Designing an antibody Fv against D-aminoacyl-tRNA deacylase

The target is D-aminoacyl-tRNA deacylase from leotiomyceta, possibly just one domain of it: MKAILQRVLSASVTVDKQLISSIGKGVLVFAAVAPGDTEKDVETLATKVLKMRLWDDEAGGRWKHNVQDIHGEVLCGA

The starting binder is an antibody Fv: VH: QVQLQESGPGLVKPSQTLSLTCSFSGFSNVLFIYLIGWIRQPSGKGLEWLAHIELEGGPYYNPSLKSRLTISKDTSKNQVSLKITSVTAADTAVYFCARAVILMHMFSSWGQGTLVTVSS VL: DIQMTQSTSSLSASVGDRVTITCRASQSIDNNLNWYQQKPGKAVKLLIYWASSLQSGVPSRFSGSGSGTDYTLTISSLQQEDFATYFCQQSVNLPWTFGQGTKLEIK

Co-folded model of the target and the binder:
């Protein structure tokens, strides 16, 4: 299982001209499953995404905050 | 343990709106990977996917019923609801809710189902 | 929409038998095929996903195979608890669609 994470100010998904999902600041996840992957593998990846420190703190300390610390959102696509 | 339970009215009159609620528990704390779907089964017949909603995203509907369906979520109450307007006898079925992980496209956990009868 | 056909609606078999249940899609579904077990009064259970992957907690006597449009669920040695209705389902395109079911009965 492989994933690419992108830090974003916003992202959205539209299907058949219908807005299905949108986020403000947060993480956009592009992930692919492969034969042999399980639900637990996806849950493990999702946990790592939430814990990954991708933002500086308010004092300028680099890579101190994860998406939950900044009150950000996650959008997952395939 | 992942658990889902359907709640519905049992009996609904034709032309009324059918409202169903799925209460769930035991999910991991990474809610953004989950969706809840509604599947129905008329007596002695097969399964029909109606709709699903991503817990941190939007809804998807079966096009054959889309104009009559509304799916919604209240993740603070661990609930997903389905409404079906303008019901007829053809909407008589057992209604199931089920969970999937977004990328996996399979319903790995199901509720036990709730019977809804549409009758005068 | 992709139609899923289970040509056999009912099978009779004995404990210990090898049983196969077939499923055909109206177009290629590229192994996006799931198998479910339904027993009266119980929640539906996922058995096989992506044509051949065994779901956690499912006995190894269950296996799935196939490709393109033709798929098979196999029970290598039928047990008393395996008498149920089995459904295939494609997950390649919305609407996700199910086969009509195959009821496996005691002979």
């Amino acid at each position: 299982m492989k994933a690419i994470l992108q830090r974003v100010l916003s992202a959205s998904v539209t299907v058949d001209k219908q807005l299905i999902s949108s986020i403000g600041k947060g993480v956009l996840v592009f992930a692919a499953v492969a034969p042999g992957d399980t639900e637990k593998d996806v849950e493990t990846l999702a946990t790592k995404v939430l814990k990954m420190r991708l933002w500086d703190d308010e004092a300028g300390g680099r890579w101190k905050h994860n998406v939950q610390d900044i009150h950000g959102e996650v959008l997952c696509g395939a | 343990q992942v658990q889902l339970q359907e709640s519905g009215p049992g009996l609904v009159k034709p032309s009324q709106t059918l409202s169903l609620t799925c209460s769930f528990s035991g999910f991991s704390n990474v809610l953004f990977i989950y969706l809840i779907g509604w599947i129905r089964q008329p007596s002695g017949k097969g399964l029909e996917w109606l709709a699903h909603i991503e817990l941190e995203g939007g809804p998807y509907y079966n096009p054959s019923l889309k104009s009559r369906l509304t799916i919604s979520k209240d993740t603070s109450k661990n609930q997903v609801s389905l409404k079906i307007t303008s019901v007829t006898a053809a909407d008589t079925a057992v209604y199931f809710c089920a969970r999937a992980v977004i990328l996996m496209h399979m319903f790995s956990s199901w509720g036990q189902g709730t019977l809804v009868t549409v009758s005068s | 929409d992709i139609q899923m056909t289970q040509s056999t609606s009912s099978l009779s078999a004995s404990v210990g038998d090898r049983v196969t249940i077939t499923c055909r899609a109206s177009q290629s579904i590229d192994n996006n095929l799931n198998w479910y077990q339904q027993k009266p009064g119980k929640a539906v259970k996922l058995l096989i996903y992506w044509a051949s992957s065994l779901q956690s907690g499912v006995p190894s006597r269950f296996s799935g195979s196939g490709s393109g449009t033709d798929y098979t669920l196999t029970i290598s040695s039928l047990q008393q608890e395996d008498f149920a209705t089995y459904f295939c389902q494609q997950s390649v395109n919305l609407p996700w669609t199910f086969g009509q079911g195959t009821k496996l009965e005691i002979k």

Heavy and light chain residues carry the prefixes H: and L:, and target residues have none. Numbering is sequential along each chain. All structures and outcomes here are computed predictions, untested by experiment.

The site centers on a helix with an acidic end, Glu39 and Glu43, and a hydrophobic face of Val42, Ala46, Val49 and Leu50. Nearby strands and loops add Ile20, Ala31, Val33 and Cys76. The binder's CDR-H1 lies along the helix, CDR-H3 spans Glu39, Val42 and the surface around Ala31, and CDR-H2 reaches Ile20. The light chain meets the loop from Val33 to Asp37. Each step makes one or two swaps in the parent, the best design so far.

Step 1. H:I33M changes an isoleucine resting on Val42, Glu43 and Ala46, and H:S108H changes a serine hydrogen-bonded to Glu39. The variant ranks worse and is dropped. Its placement is too uncertain to read contacts from. Flexible methionine may fit the helix less snugly, or histidine may be too bulky for the serine's place.

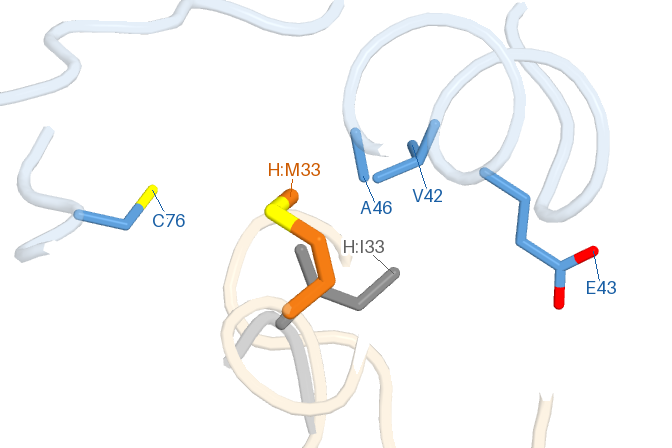
H:I33M beside Val42, Glu43, Ala46 and Cys76, with the old side chain gray, the new one orange and target residues blue. Dashes in these pictures mark polar contacts in a single prediction; the text counts only contacts that most of the models share.

Step 2. H:N29E puts a negative charge in CDR-H1, where the asparagine only grazes Leu50. The ranking is essentially unchanged, so the parent stays. The glutamate brushes Thr47, Leu50 and Lys51, probably too lightly to profit from the lysine's opposite charge.

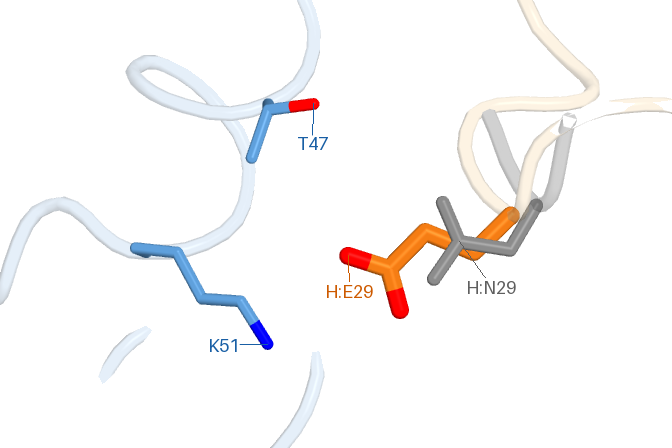
H:N29E with the target's Thr47 and Lys51.

Step 3. H:M104R replaces a methionine lying against Thr38, Glu39 and Val42, while H:S108A removes the hydroxyl that bonds to Glu39. The pair is predicted to be harmful and is not kept. No reliable binding geometry emerges. Arginine near a glutamate looks attractive, but losing either the nonpolar cover on Val42 or the serine's hydrogen bond could outweigh that.

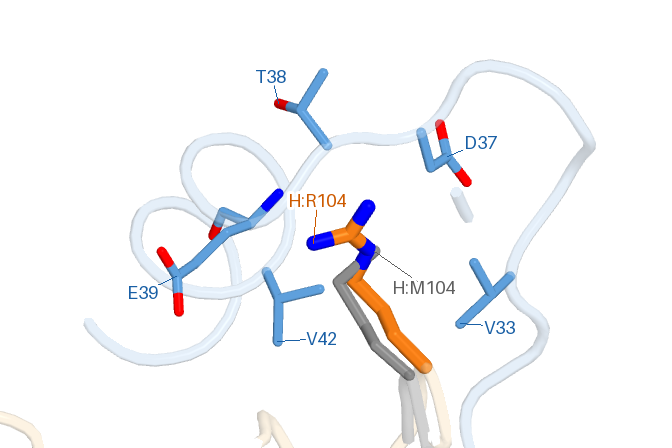
H:M104R among Val33, Asp37, Thr38, Glu39 and Val42.

Step 4. H:F32Y adds a hydroxyl to the ring nestled among Ala46, Val49, Leu50 and Val74, and H:V101K replaces a valine touching Glu39 and Val42. This variant ranks far worse, and the parent stands. With no dependable pose, the cause is a guess: both swaps bring polar groups to hydrophobic contacts, where shedding water is costly.

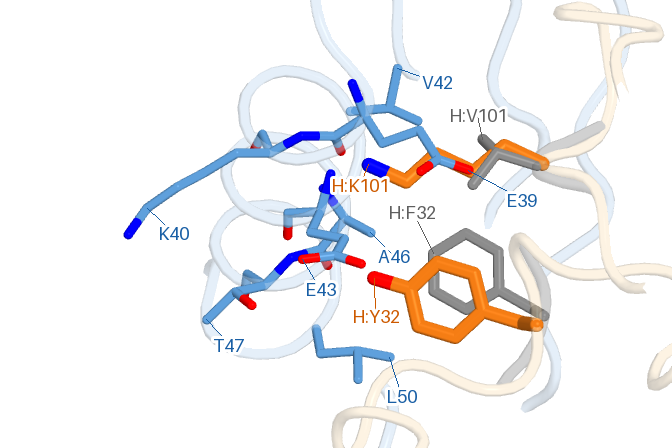
H:F32Y and H:V101K laid onto the parent's pose, near Glu39, Val42, Glu43, Ala46 and Leu50.

Step 5. H:G57Y installs a large ring in CDR-H2 at a glycine that just skims Ser21. It underperforms in silico and is discarded. Its contacts cannot be assigned with confidence, but the loop may need glycine's backbone freedom or lack room for a ring.

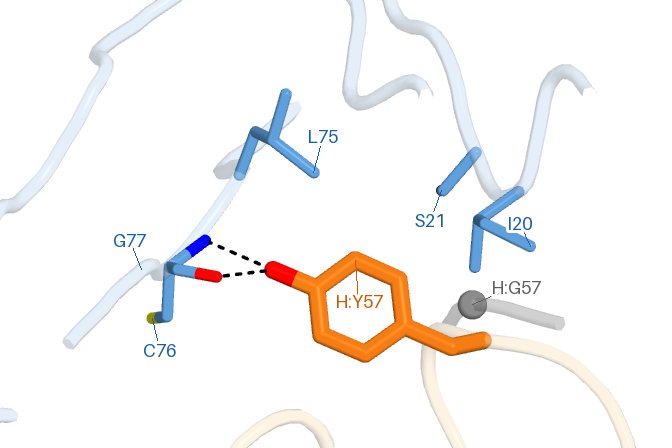
H:G57Y with Ile20, Ser21 and the stretch from Leu75 to Gly77.

Step 6. H:H105K changes a CDR-H3 histidine that has no lasting contact with the target. The swap is predicted to be helpful, and this design becomes the parent. The lysine makes no lasting contact either, so direct interactions do not explain the gain. Its positive charge might complement the acidic patch around Asp37 and Glu39 from a distance.

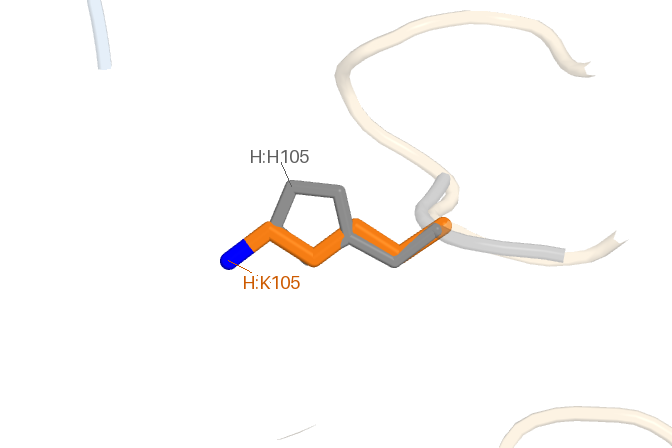
H:H105K, with no target residue close enough to draw.

Step 7. H:I33V shortens the side chain on Val42, Glu43 and Ala46, and L:D30E lengthens a CDR-L1 aspartate that does not engage the target. The result ranks level with the parent, which stays. The valine retains only Val42, and the glutamate remains unengaged. H:Val30 picks up Glu43, perhaps compensating, while H:Leu103 loses a contact with Cys76.

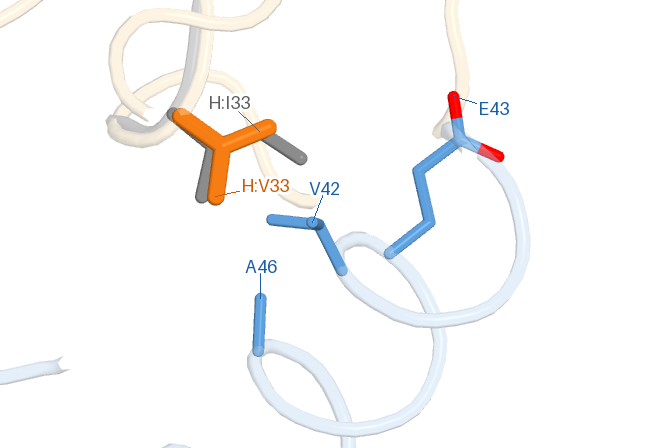
H:I33V beside Val42, Glu43 and Ala46.

Step 8. H:F32R replaces the ring that now sits on Ala46, Leu50 and Val74, and H:S108K replaces the serine bonded to Glu39. The variant is expected to be a much weaker binder and is set aside. It cannot be placed reliably on the target. Burying a charge in the hydrophobic patch is a plausible cause, echoing step 4, though H:Phe32 changes alongside another residue both times.

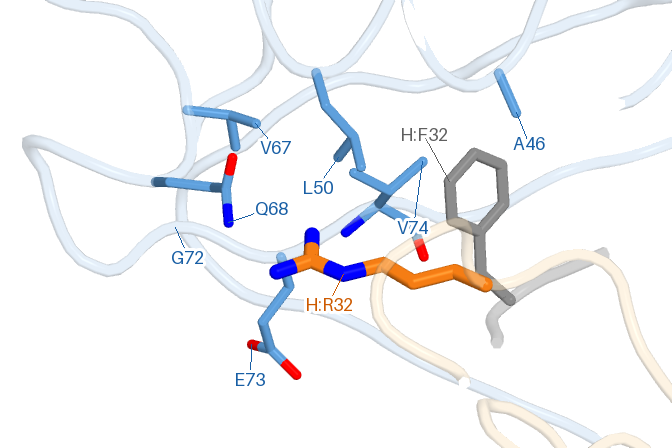
H:F32R with surrounding target residues, including Ala46, Leu50 and Val74.

Step 9. H:I33W, on its own, puts the largest side chain where isoleucine meets Val42, Glu43 and Ala46. It is predicted to destabilize the complex, so isoleucine stays. The tryptophan reaches Met1, Val29, Ala31, Val42, Leu45, Ala46 and Cys76, but leaves Glu43, and H:Met106 loses Glu39. Wedging in the ring may disturb neighboring interactions: touching more of the target need not mean fitting it better.

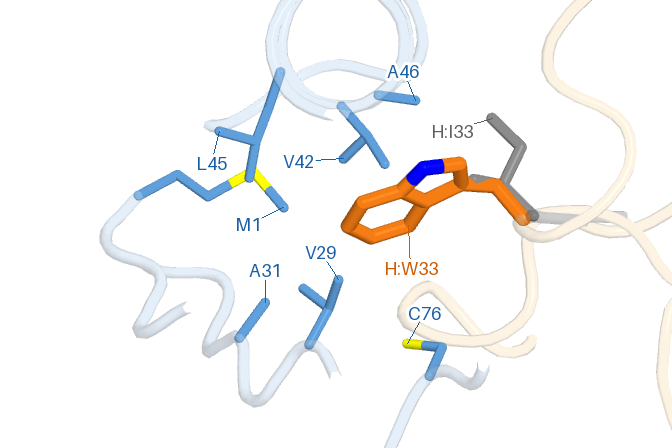
H:I33W among Met1, Val29, Ala31, Val42, Leu45, Ala46 and Cys76.

Step 10. L:N93Q extends a CDR-L3 asparagine that has no regular partner on the target. The swap is predicted to be harmless but brings no gain, and it is not kept. Glutamine finds no partner either. The contact between H:Leu103 and Cys76 disappears again, suggesting that it is marginal.

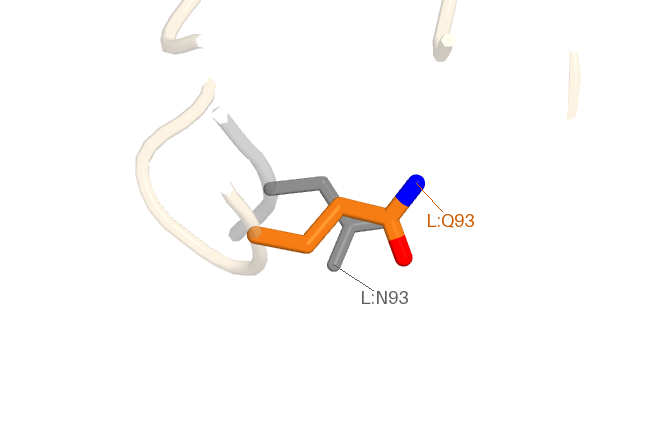
L:N93Q, with no target residue within drawing range.

Step 11. H:L35Q in CDR-H1 and L:D30S in CDR-L1 both change residues without a persistent target contact. Together they outperform the parent in silico, and both are carried forward. Neither new side chain engages the target, but H:Phe32 and H:Ile102 now reach Cys76 as H:Leu103 lets go of it. The loops may settle differently, or removing a negative charge may suit the acidic site. Neither swap can be credited alone.

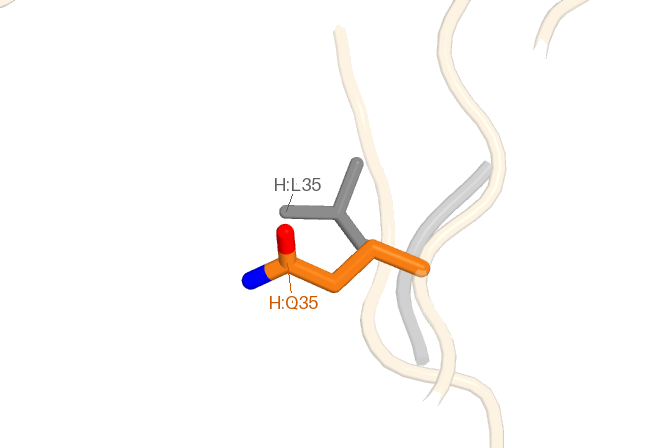
H:L35Q, with no target residue near enough to show.

Step 12. H:L103P changes the CDR-H3 leucine that lies on Ala31, Val33 and Ala78. It is predicted to stabilize the complex and joins the parent. Proline sits against Ala31, Val42 and Cys76, while H:Ile102 takes over Ala78 and H:Met104 takes over Val33. H:Phe32 gives up Cys76, and L:Trp50 gives up Asp37. The likely benefit is a better overall seating of CDR-H3 on this nonpolar surface.

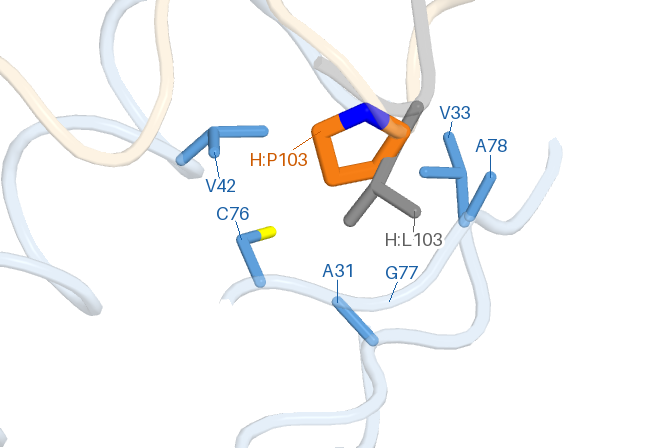
H:L103P among Ala31, Val33, Val42, Cys76, Gly77 and Ala78.

Step 13. L:N93Q returns on the new parent, where the asparagine still has no hold on the target. Again the ranking hardly moves, and the parent is retained. Glutamine also stays out of contact, which probably explains the indifference.

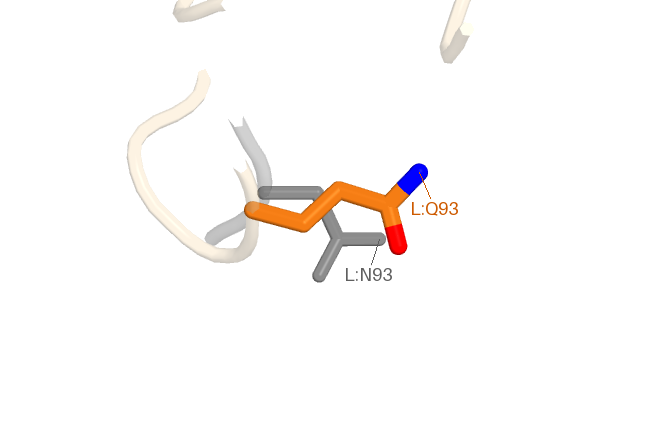
L:N93Q, with no target residue close enough to appear.

Step 14. H:Y34W replaces a tyrosine that leans on Glu43 and hydrogen-bonds to it, and H:Y60N replaces a tyrosine resting on Ile20. The pair underperforms by a wide margin in silico and is dropped. Tryptophan touches Glu39 and Glu43 without the hydrogen bond, and asparagine loses Ile20. The missing hydroxyl, the lost hydrophobic contact or both could be responsible.

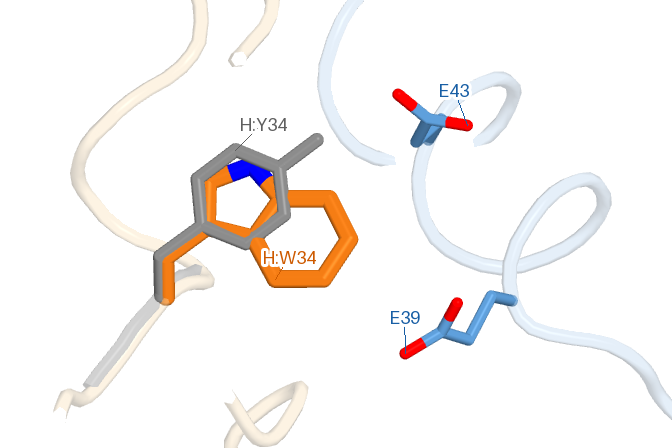
H:Y34W beside Glu39 and Glu43.

Step 15. H:P103F exchanges the proline on Ala31, Val42 and Cys76 for an aromatic ring. The two designs rank about equally, so proline stays. Phenylalanine keeps Ala31 and Cys76, and H:Phe32 regains Cys76, but H:Ile102 loses Ala78 and H:Glu54 loses a hydrogen bond to Ser21. Proline's rigidity therefore seems dispensable, and nonpolar contact with both Ala31 and Cys76 may matter more.

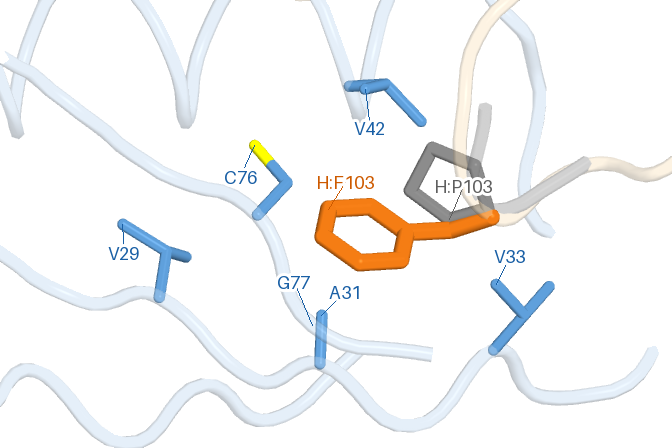
H:P103F among Val29, Ala31, Val33, Val42, Cys76 and Gly77.

The best design is the one from step 12, carrying H:L35Q, H:L103P, H:H105K and L:D30S. It ranks far better than the start, and its interface is predicted with moderate confidence.

Its sequence is: VH: QVQLQESGPGLVKPSQTLSLTCSFSGFSNVLFIYQIGWIRQPSGKGLEWLAHIELEGGPYYNPSLKSRLTISKDTSKNQVSLKITSVTAADTAVYFCARAVIPMKMFSSWGQGTLVTVSS VL: DIQMTQSTSSLSASVGDRVTITCRASQSISNNLNWYQQKPGKAVKLLIYWASSLQSGVPSRFSGSGSGTDYTLTISSLQQEDFATYFCQQSVNLPWTFGQGTKLEIK

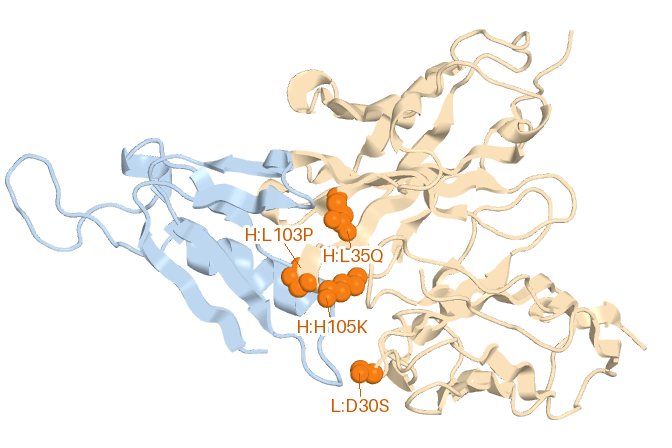
The whole final complex, with the target pale blue, the binder pale orange and side chains that differ from the start as orange spheres.

For this target, the predictions favor nonpolar side chains on the helix's hydrophobic face and the surface beside it. H:Val30, H:Phe32 and H:Ile33 cover the helix from Val42 to Leu50, with a medium-sized branched residue apparently suiting H:33. H:Val101, H:Ile102, H:Pro103 and H:Met104 cover Val42, Ala31, Val33, Cys76 and Ala78, and phenylalanine serves about as well as proline at H:103. The aromatic rings of H:Tyr60 and L:Trp50 rest on Ile20 and on Val33 to Pro35, respectively.

Around this core, the favored design supplies polar partners: H:Arg99 and H:Ser108 for Glu39, H:Tyr34 for Glu43, L:Tyr49 for the Asp37 backbone, and H:Glu54 and the H:Gly58 backbone for Ser21. Away from direct contact, the predictions prefer lysine at H:105 and the pairing of H:Gln35 with L:Ser30, possibly because a more positive binder suits an acidic site.

They disfavor tryptophan at H:33 and tyrosine at H:57. On the less certain evidence of paired swaps, they also argue against bringing polar or charged groups to H:32, H:101 or H:104, replacing H:Ser108, or giving up the tyrosines at H:34 and H:60.